The target was ribonuclease P protein component 1 from a Candidatus Lokiarchaeota archaeon, a subunit of the enzyme that trims precursor tRNAs. The site lay across β-strands and adjoining loops, where hydrophobic side chains sat among charged ones. The binder was an antibody Fv, numbered sequentially along each chain. All structures and binding outcomes described here were predicted by computation, not measured.

Target sequence: MKIKPRNIINQKLIGLRVQVLSVHNNLPKWEGLIIDETKNLFIISEKNKKKEIRIPKNGNLFRFYVKNKIIEVNGSLLIGRPEYRIKMKRKY

Starting design: VH: QVQLVQSGAEVRKPGASVKVSCKASGDGFKYYIYSWVRQAPGQGLEWMGGIIPLLDTENYAQAFQGRVTITANESTSTAYMELSSLRSEDTAIYYCARSDDFDRPFEYWGAGTLVTVSS VL: DIQMTQSPSTLSASIGDRVTITCRASEGVFDFLAWYQQKPGKAPKLLIYKASTLQSGAPSRFSGSGSGTDFTLTISSLQPDDFATYYCQQGLTYPLTFGGGTKLEIK

Modelled complex:
Amino acid sequence: MKIKPRNIINQKLIGLRVQVLSVHNNLPKWEGLIIDETKNLFIISEKNKKKEIRIPKNGNLFRFYVKNKIIEVNGSLLIGRPEYRIKMKRKY
Amino acid sequence: QVQLVQSGAEVRKPGASVKVSCKASGDGFKYYIYSWVRQAPGQGLEWMGGIIPLLDTENYAQAFQGRVTITANESTSTAYMELSSLRSEDTAIYYCARSDDFDRPFEYWGAGTLVTVSS
Amino acid sequence: DIQMTQSPSTLSASIGDRVTITCRASEGVFDFLAWYQQKPGKAPKLLIYKASTLQSGAPSRFSGSGSGTDFTLTISSLQPDDFATYYCQQGLTYPLTFGGGTKLEIK
Repeated sequence: MKIKPRNIINQKLIGLRVQVLSVHNNLPKWEGLIIDETKNLFIISEKNKKKEIRIPKNGNLFRFYVKNKIIEVNGSLLIGRPEYRIKMKRKY
Repeated sequence: QVQLVQSGAEVRKPGASVKVSCKASGDGFKYYIYSWVRQAPGQGLEWMGGIIPLLDTENYAQAFQGRVTITANESTSTAYMELSSLRSEDTAIYYCARSDDFDRPFEYWGAGTLVTVSS
Repeated sequence: DIQMTQSPSTLSASIGDRVTITCRASEGVFDFLAWYQQKPGKAPKLLIYKASTLQSGAPSRFSGSGSGTDFTLTISSLQPDDFATYYCQQGLTYPLTFGGGTKLEIK
């Protein structure tokens, strides 16, 4: 299934490139590759000197780069362990 | 400062295989992409493929799919590229290069390994 | 695959000139574009990444601009050390792809 804005919450996110933005001012804070996730966190291999960082899903905006598209998702919509989130029914 | 030290020049006959190594200095070997880029005499740069050791994930250019194998050894911080079924057109300098996995610029390059394929 | 087209393929210029090299992607690559300098017998050297960010240690006379499909490398005042071949490269999608190169020669 192609990753699209409507189905991103149901996708395996490990291996995707992401920028993390503040929901407050939409300024980029971190960027890198998602290497793991928990219910409430992403583990990101950050582009700069810090190799792994733990980023809360809540309180952040996540800009995913999927092929030639940008998909921005509020992290509150990404809460949940990956094995359960992938199976979740989407809300209207 | 990161250095990428490549194995020495190789001479092969058509039909043989060659394996080139690339030893990376510095910390964090597993968090980067290690790519192989070749350059035939008088020609441009051609990306062959790359590996992210942390994820054990390889990507290959279609032109080399089935002939190239890229591997990494984390304990020695060494990436490898093996090219099989060599042809005279494979005569080139083979570079290893390191990038992050966001915008993927090649910040560090090895000095290159000349592979000569002659009958 | 995203094809990267550089122009010109060869450029003759004099010391002190402003030099412009262009790179066009067959599909939008956002700002995931890098520029390299290569001298004969040497590995390529990163000059610009993320379309416009100067690599640490690169001379300030180099600058990059553009986004999407059209990109430009500019040398504001050409120096003797700048005669080389220049390549662009997109980092958005695999396979990673390079432009065909621009050879900058002394006039």

## Mutant 1

Heavy-chain Leu55Met + light-chain Leu92Met altered two leucines. The first grazed target Leu33; the second touched target Lys67 and Asn68 and hydrogen-bonded through its backbone to Arg17. The calculation strongly disfavored the pair relative to the starting design. No reliable binding arrangement emerged, and neither change could be singled out.

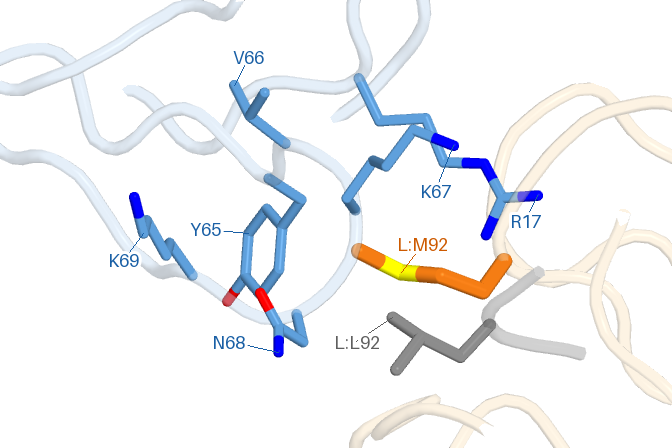
Light-chain Leu92Met near target Arg17, Lys67 and Asn68, with the old side chain gray, the new one orange and target residues blue. The close-ups each come from a single predicted structure, whose polar contacts are dashed; only those that persist from model to model count as bonds in the text.

## Mutant 2

Heavy-chain Phe102Ser + light-chain Phe32Tyr changed two rings that both met target Arg17 and Tyr65. Phe102, in CDR-H3, also covered target Val18, Gln19, Glu31, Gly32 and Lys47. This mutant was a far poorer predicted binder. It could not be placed with confidence, plausibly because serine left that broad patch uncovered, although the new tyrosine may have contributed.

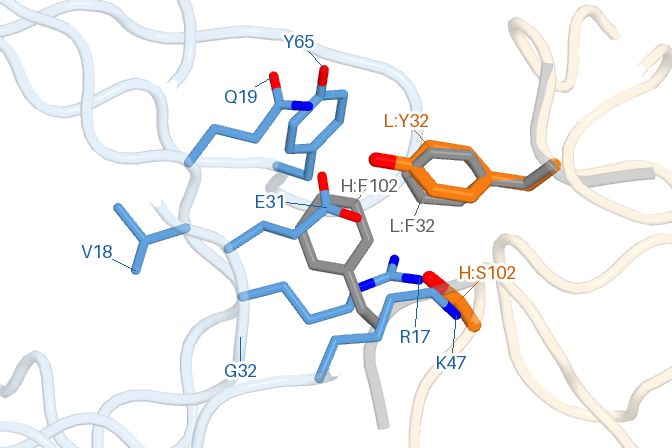
Heavy-chain Phe102Ser + light-chain Phe32Tyr, laid onto the earlier pose beside target Arg17, Gln19, Glu31 and Tyr65.

## Mutant 3

Heavy-chain Leu54Ile + Asp103Tyr replaced a CDR-H2 leucine resting against target Ile35 and a CDR-H3 aspartate salt-bridged to target Lys47. The pair was computed to be favorable and was carried forward. Ile54 kept the Ile35 contact, Tyr103 lay against target Glu31, and heavy-chain Leu55 settled onto target Leu33. Improved packing may have outweighed the lost salt bridge.

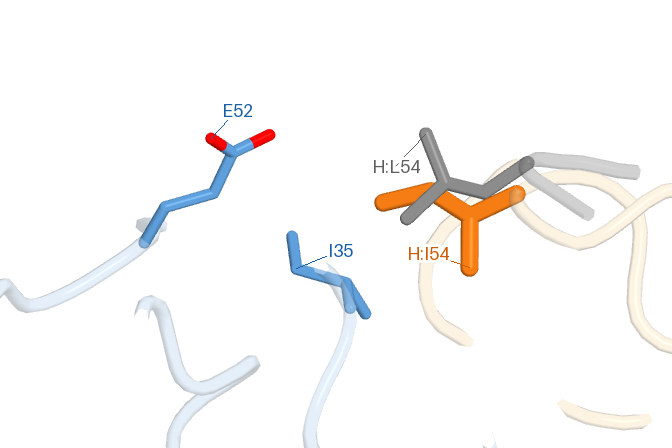
Heavy-chain Leu54Ile beside target Ile35 and Glu52.

## Mutant 4

Heavy-chain Phe102Tyr + Tyr103Thr added a hydroxyl to the ring spanning the target's strands and removed the neighboring ring from target Glu31. Binding was predicted to weaken sharply compared with the best design so far. Without a dependable pose, the contacts offered no explanation.

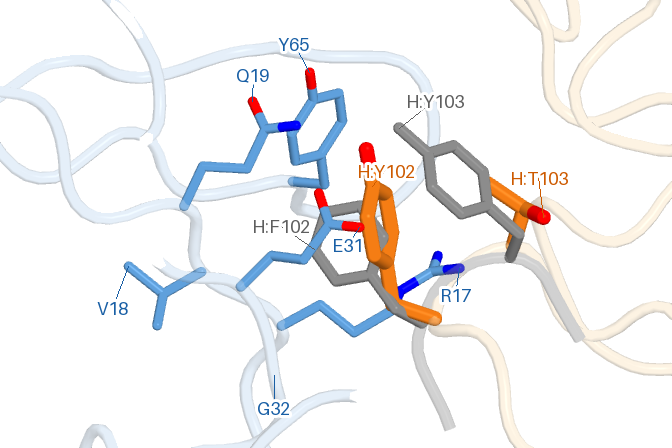
Heavy-chain Phe102Tyr + Tyr103Thr, laid onto the earlier pose beside target Arg17, Gln19, Glu31 and Tyr65.

## Mutant 5

Heavy-chain Gly28Ser + light-chain Phe32Pro changed a CDR-H1 glycine that brushed target Lys49 and the CDR-L1 ring against target Arg17 and Tyr65. The combination was computed to be highly unfavorable. No convincing complex formed. Proline removed an aromatic face and may have distorted the loop, but its effect was not separated from that of serine.

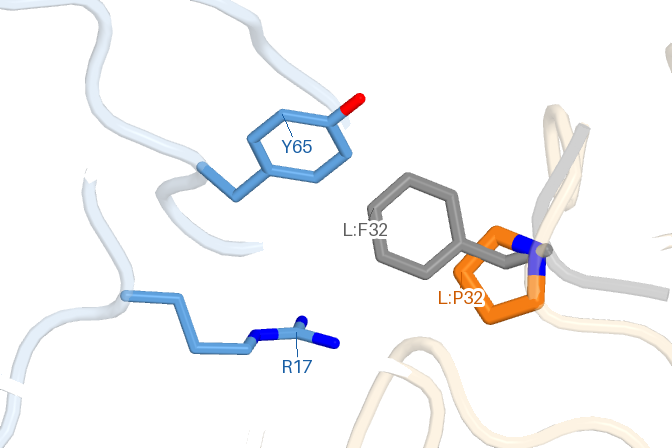
Light-chain Phe32Pro beside target Arg17 and Tyr65.

## Mutant 6

Light-chain Thr93Asp put a negative charge on a CDR-L3 residue touching target Lys67. It was strongly disfavored by the calculation, which found no trustworthy pose. A nearby lysine does not guarantee a useful salt bridge: the carboxylate may have been poorly positioned to repay the cost of shedding water.

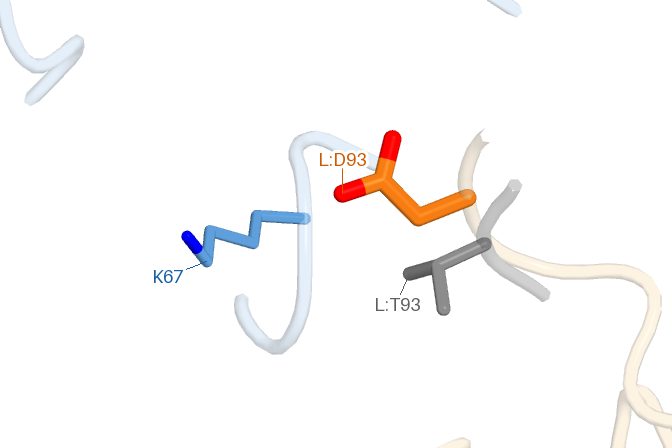
Light-chain Thr93Asp beside target Lys67.

## Mutant 7

Heavy-chain Asp101Tyr + light-chain Leu92Met replaced an aspartate that touched target Leu33 and paired with Lys49, and the leucine beside target Lys67 and Asn68. Predicted binding was essentially unchanged, and neither change was kept. Tyr101 met target Leu33 and hydrogen-bonded to Ser45, while Met92 reached target Tyr65. Light-chain Phe30, however, lost contact with target Tyr65 and Asn68, so gains and losses perhaps cancelled.

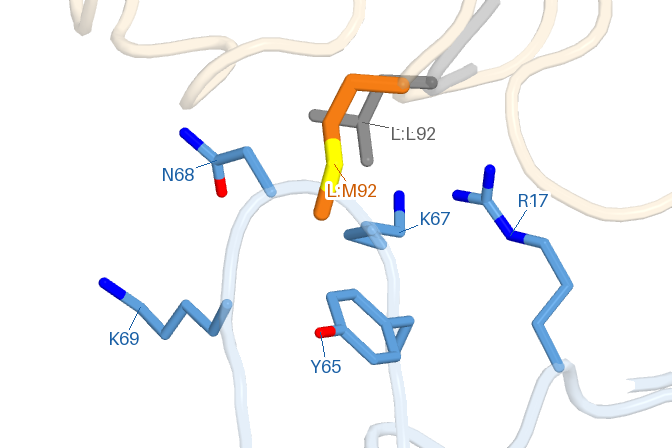
Light-chain Leu92Met among target Arg17, Tyr65, Lys67 and Asn68.

## Mutant 8

Light-chain Val29Ile enlarged a CDR-L1 residue with no persistent target contact. The calculation was indifferent, and valine stayed. Isoleucine did not engage the target either, which probably explained the result.

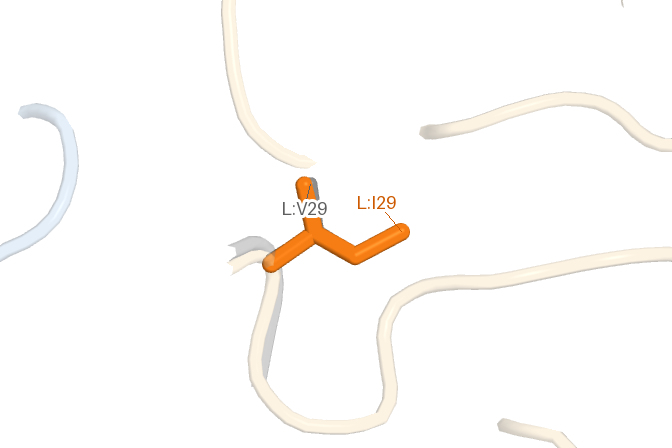
Light-chain Val29Ile, with no target residue close enough to be drawn.

## Mutant 9

Heavy-chain Asp101Val removed the charge from the CDR-H3 residue lying against target Leu33 and salt-bridged to Lys49. The change was predicted to strengthen binding and was retained. Valine contacted target Gly32 and Leu33, suggesting that a compact nonpolar group suited this stretch of strand. Nearby, target Glu52 traded a hydrogen bond with heavy-chain Tyr31 for a salt bridge with heavy-chain Lys30 and contact with heavy-chain Ile54.

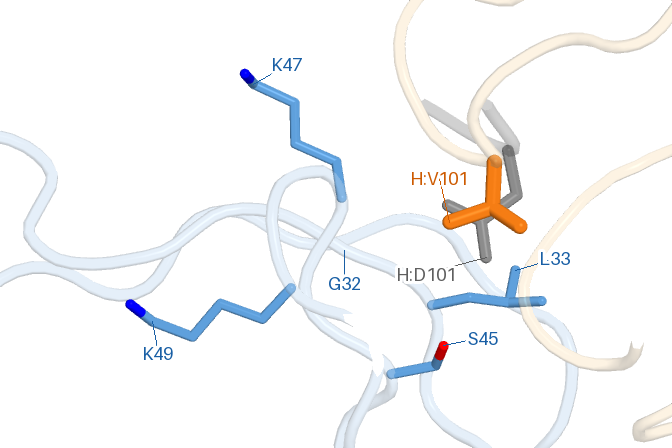
Heavy-chain Asp101Val beside target Gly32, Leu33 and Lys49.

## Mutant 10

Heavy-chain Phe102Tyr + light-chain Thr93Asn altered the central ring and the threonine touching target Lys67. Computed to be about neutral, the pair was not adopted. Tyr102 kept most of the ring's contacts and hydrogen-bonded to target Gln19 but lost Tyr65, while Asn93 made no lasting contact. This tolerance pointed toward Tyr103Thr as the difficulty in mutant 4, although the backgrounds differed.

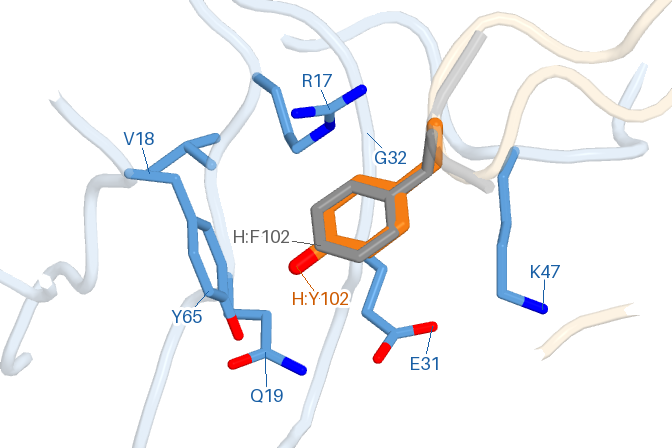
Heavy-chain Phe102Tyr among target Arg17, Gln19, Glu31 and Tyr65.

## Mutant 11

Heavy-chain Gly28Pro + light-chain Leu92Val changed a glycine now skimming target Lys50 and the leucine against target Lys67 and Asn68. The mutant was a better predicted binder and became the best design so far. Pro28 rested against Lys50. Val92 kept its contact with Asn68 and its backbone bond to target Arg17, and light-chain Thr93 also reached Asn68. A stiffer CDR-H1, a closer-fitting CDR-L3 or both may have helped.

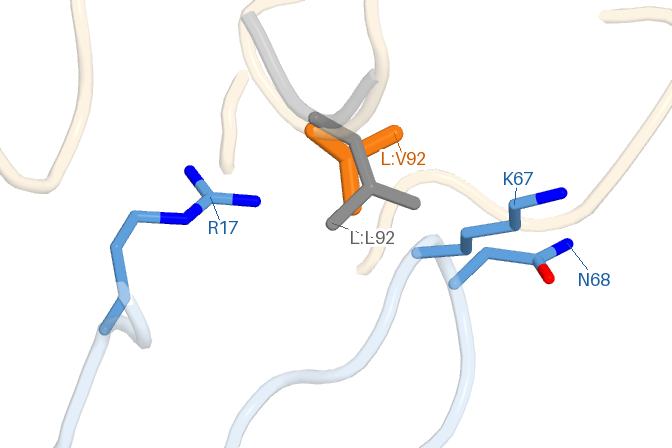
Light-chain Leu92Val beside target Arg17, Lys67 and Asn68.

## Mutant 12

Heavy-chain Leu55Phe + light-chain Gly91Phe put rings in place of a leucine on target Leu33 and Ile35 and a glycine whose backbone hydrogen-bonded to target Arg17. Together they were predicted to weaken binding greatly. No pose was credible; crowding at either position was a possible cause.

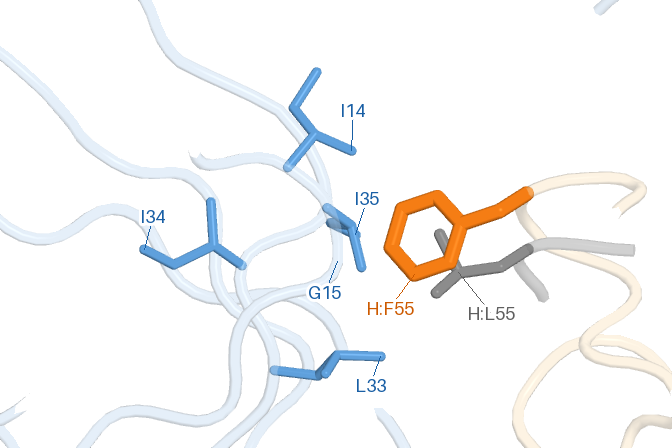
Heavy-chain Leu55Phe beside target Ile14, Leu33 and Ile35.

## Mutant 13

Light-chain Thr93Gln lengthened the side chain adjoining target Lys67 and Asn68. The calculation neither favored nor disfavored it, so threonine remained. Glutamine still touched Lys67 and hydrogen-bonded to the Asn68 backbone. With both neutral amides tolerated here, charge seemed the likeliest reason for the result with aspartate.

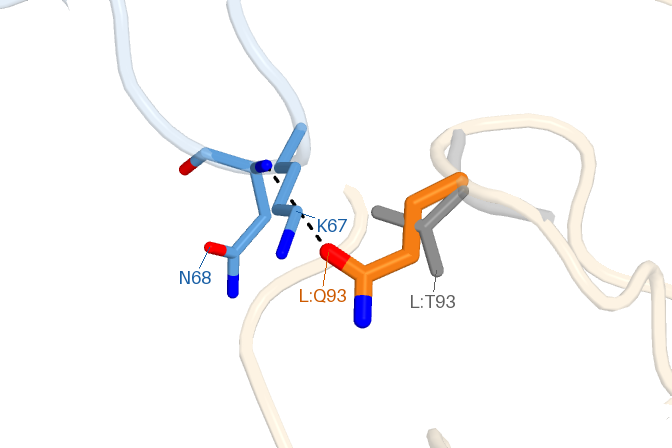
Light-chain Thr93Gln beside target Lys67 and Asn68.

## Mutant 14

Heavy-chain Leu55Gly deleted the side chain covering target Leu33 and Ile35. The result was a poorer predicted binder. Glycine made no stable contact, and heavy-chain Phe102 lost touch with target Lys47. Leucine had probably contributed by shielding the hydrophobic patch from water.

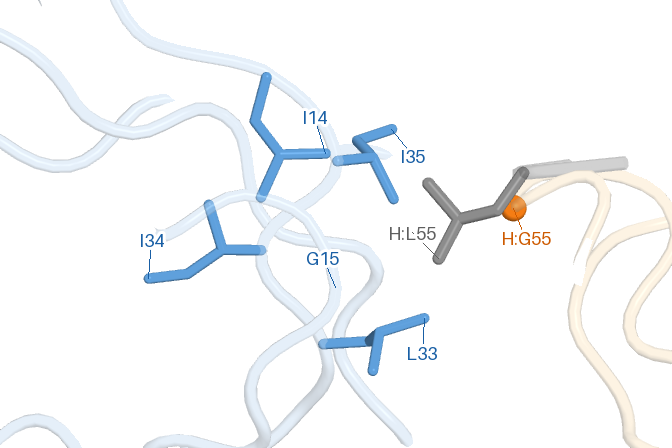
Heavy-chain Leu55Gly beside target Ile14, Leu33 and Ile35.

## Mutant 15

Heavy-chain Leu55Ile + Phe102Ala reshaped the leucine on target Leu33 and Ile35 and removed the ring spanning the target's strands. The calculation disfavored this mutant by a wide margin. Ile55 met target Ile14 and Ile35, while Ala102 kept its backbone bond to target Arg17 but otherwise touched only Lys47. Loss of the ring was the likelier cause, consistent with mutant 2, although target Leu33 also lost contact with heavy-chain positions 52 and 55.

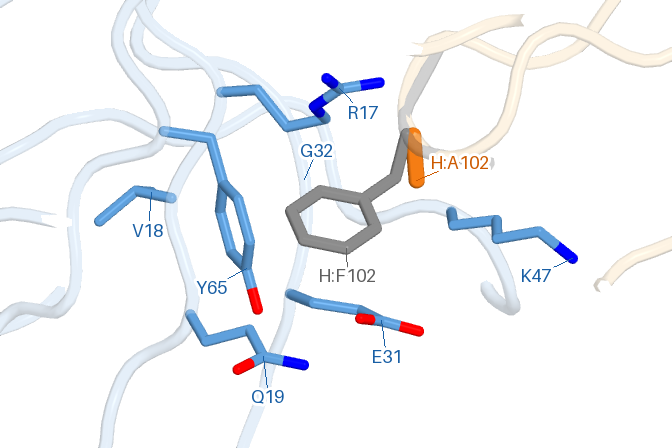
Heavy-chain Phe102Ala among target Arg17, Gln19, Glu31, Lys47 and Tyr65.

## The final design

Mutant 11 was the best overall and a far better predicted binder than the starting design. It carried heavy-chain Gly28Pro + Leu54Ile + Asp101Val + Asp103Tyr and light-chain Leu92Val, and its interface was modelled with confidence.

Final sequence: VH: QVQLVQSGAEVRKPGASVKVSCKASGDPFKYYIYSWVRQAPGQGLEWMGGIIPILDTENYAQAFQGRVTITANESTSTAYMELSSLRSEDTAIYYCARSDVFYRPFEYWGAGTLVTVSS VL: DIQMTQSPSTLSASIGDRVTITCRASEGVFDFLAWYQQKPGKAPKLLIYKASTLQSGAPSRFSGSGSGTDFTLTISSLQPDDFATYYCQQGVTYPLTFGGGTKLEIK

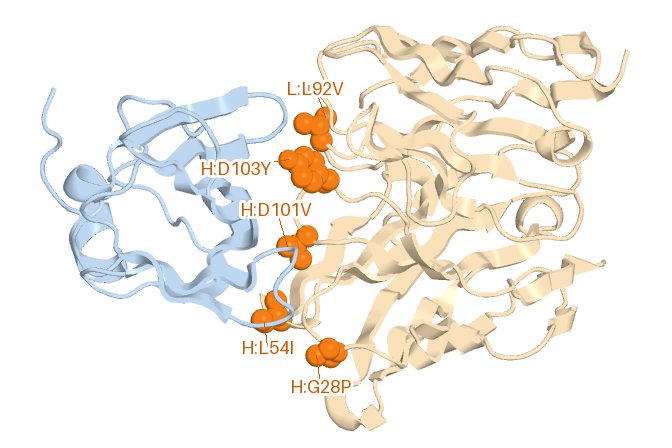
The whole final complex, with the target pale blue, the binder pale orange and side chains that differ from the start as orange spheres.

## What the target wanted from a binder

The predictions favored nonpolar and aromatic cover over the target's strands. On the heavy chain, this meant a ring at 102 (phenylalanine, with tyrosine tolerated in one setting), a compact valine at 101 against target Gly32 and Leu33, and leucine at 55 over target Leu33 and Ile35. Single changes supported the latter two directly. Heavy-chain Ile54 with Tyr103, and heavy-chain Pro28 with light-chain Val92, were favored only as tested, in pairs.

On the light chain, the favored designs kept Phe32 against target Arg17 and Tyr65, backbone hydrogen bonds from positions 91 and 92 to Arg17, and a neutral polar residue at 93.

The calculations argued against aspartate at light-chain 93 and glycine at heavy-chain 55. With less certainty, because the changes were paired, they also argued against small residues at heavy-chain 102, threonine at heavy-chain 103, replacement of light-chain Phe32, and bulky rings at heavy-chain 55 or light-chain 91. Although the site was rich in lysines, the predictions favored close packing over the salt bridges that heavy-chain Asp101 and Asp103 had supplied.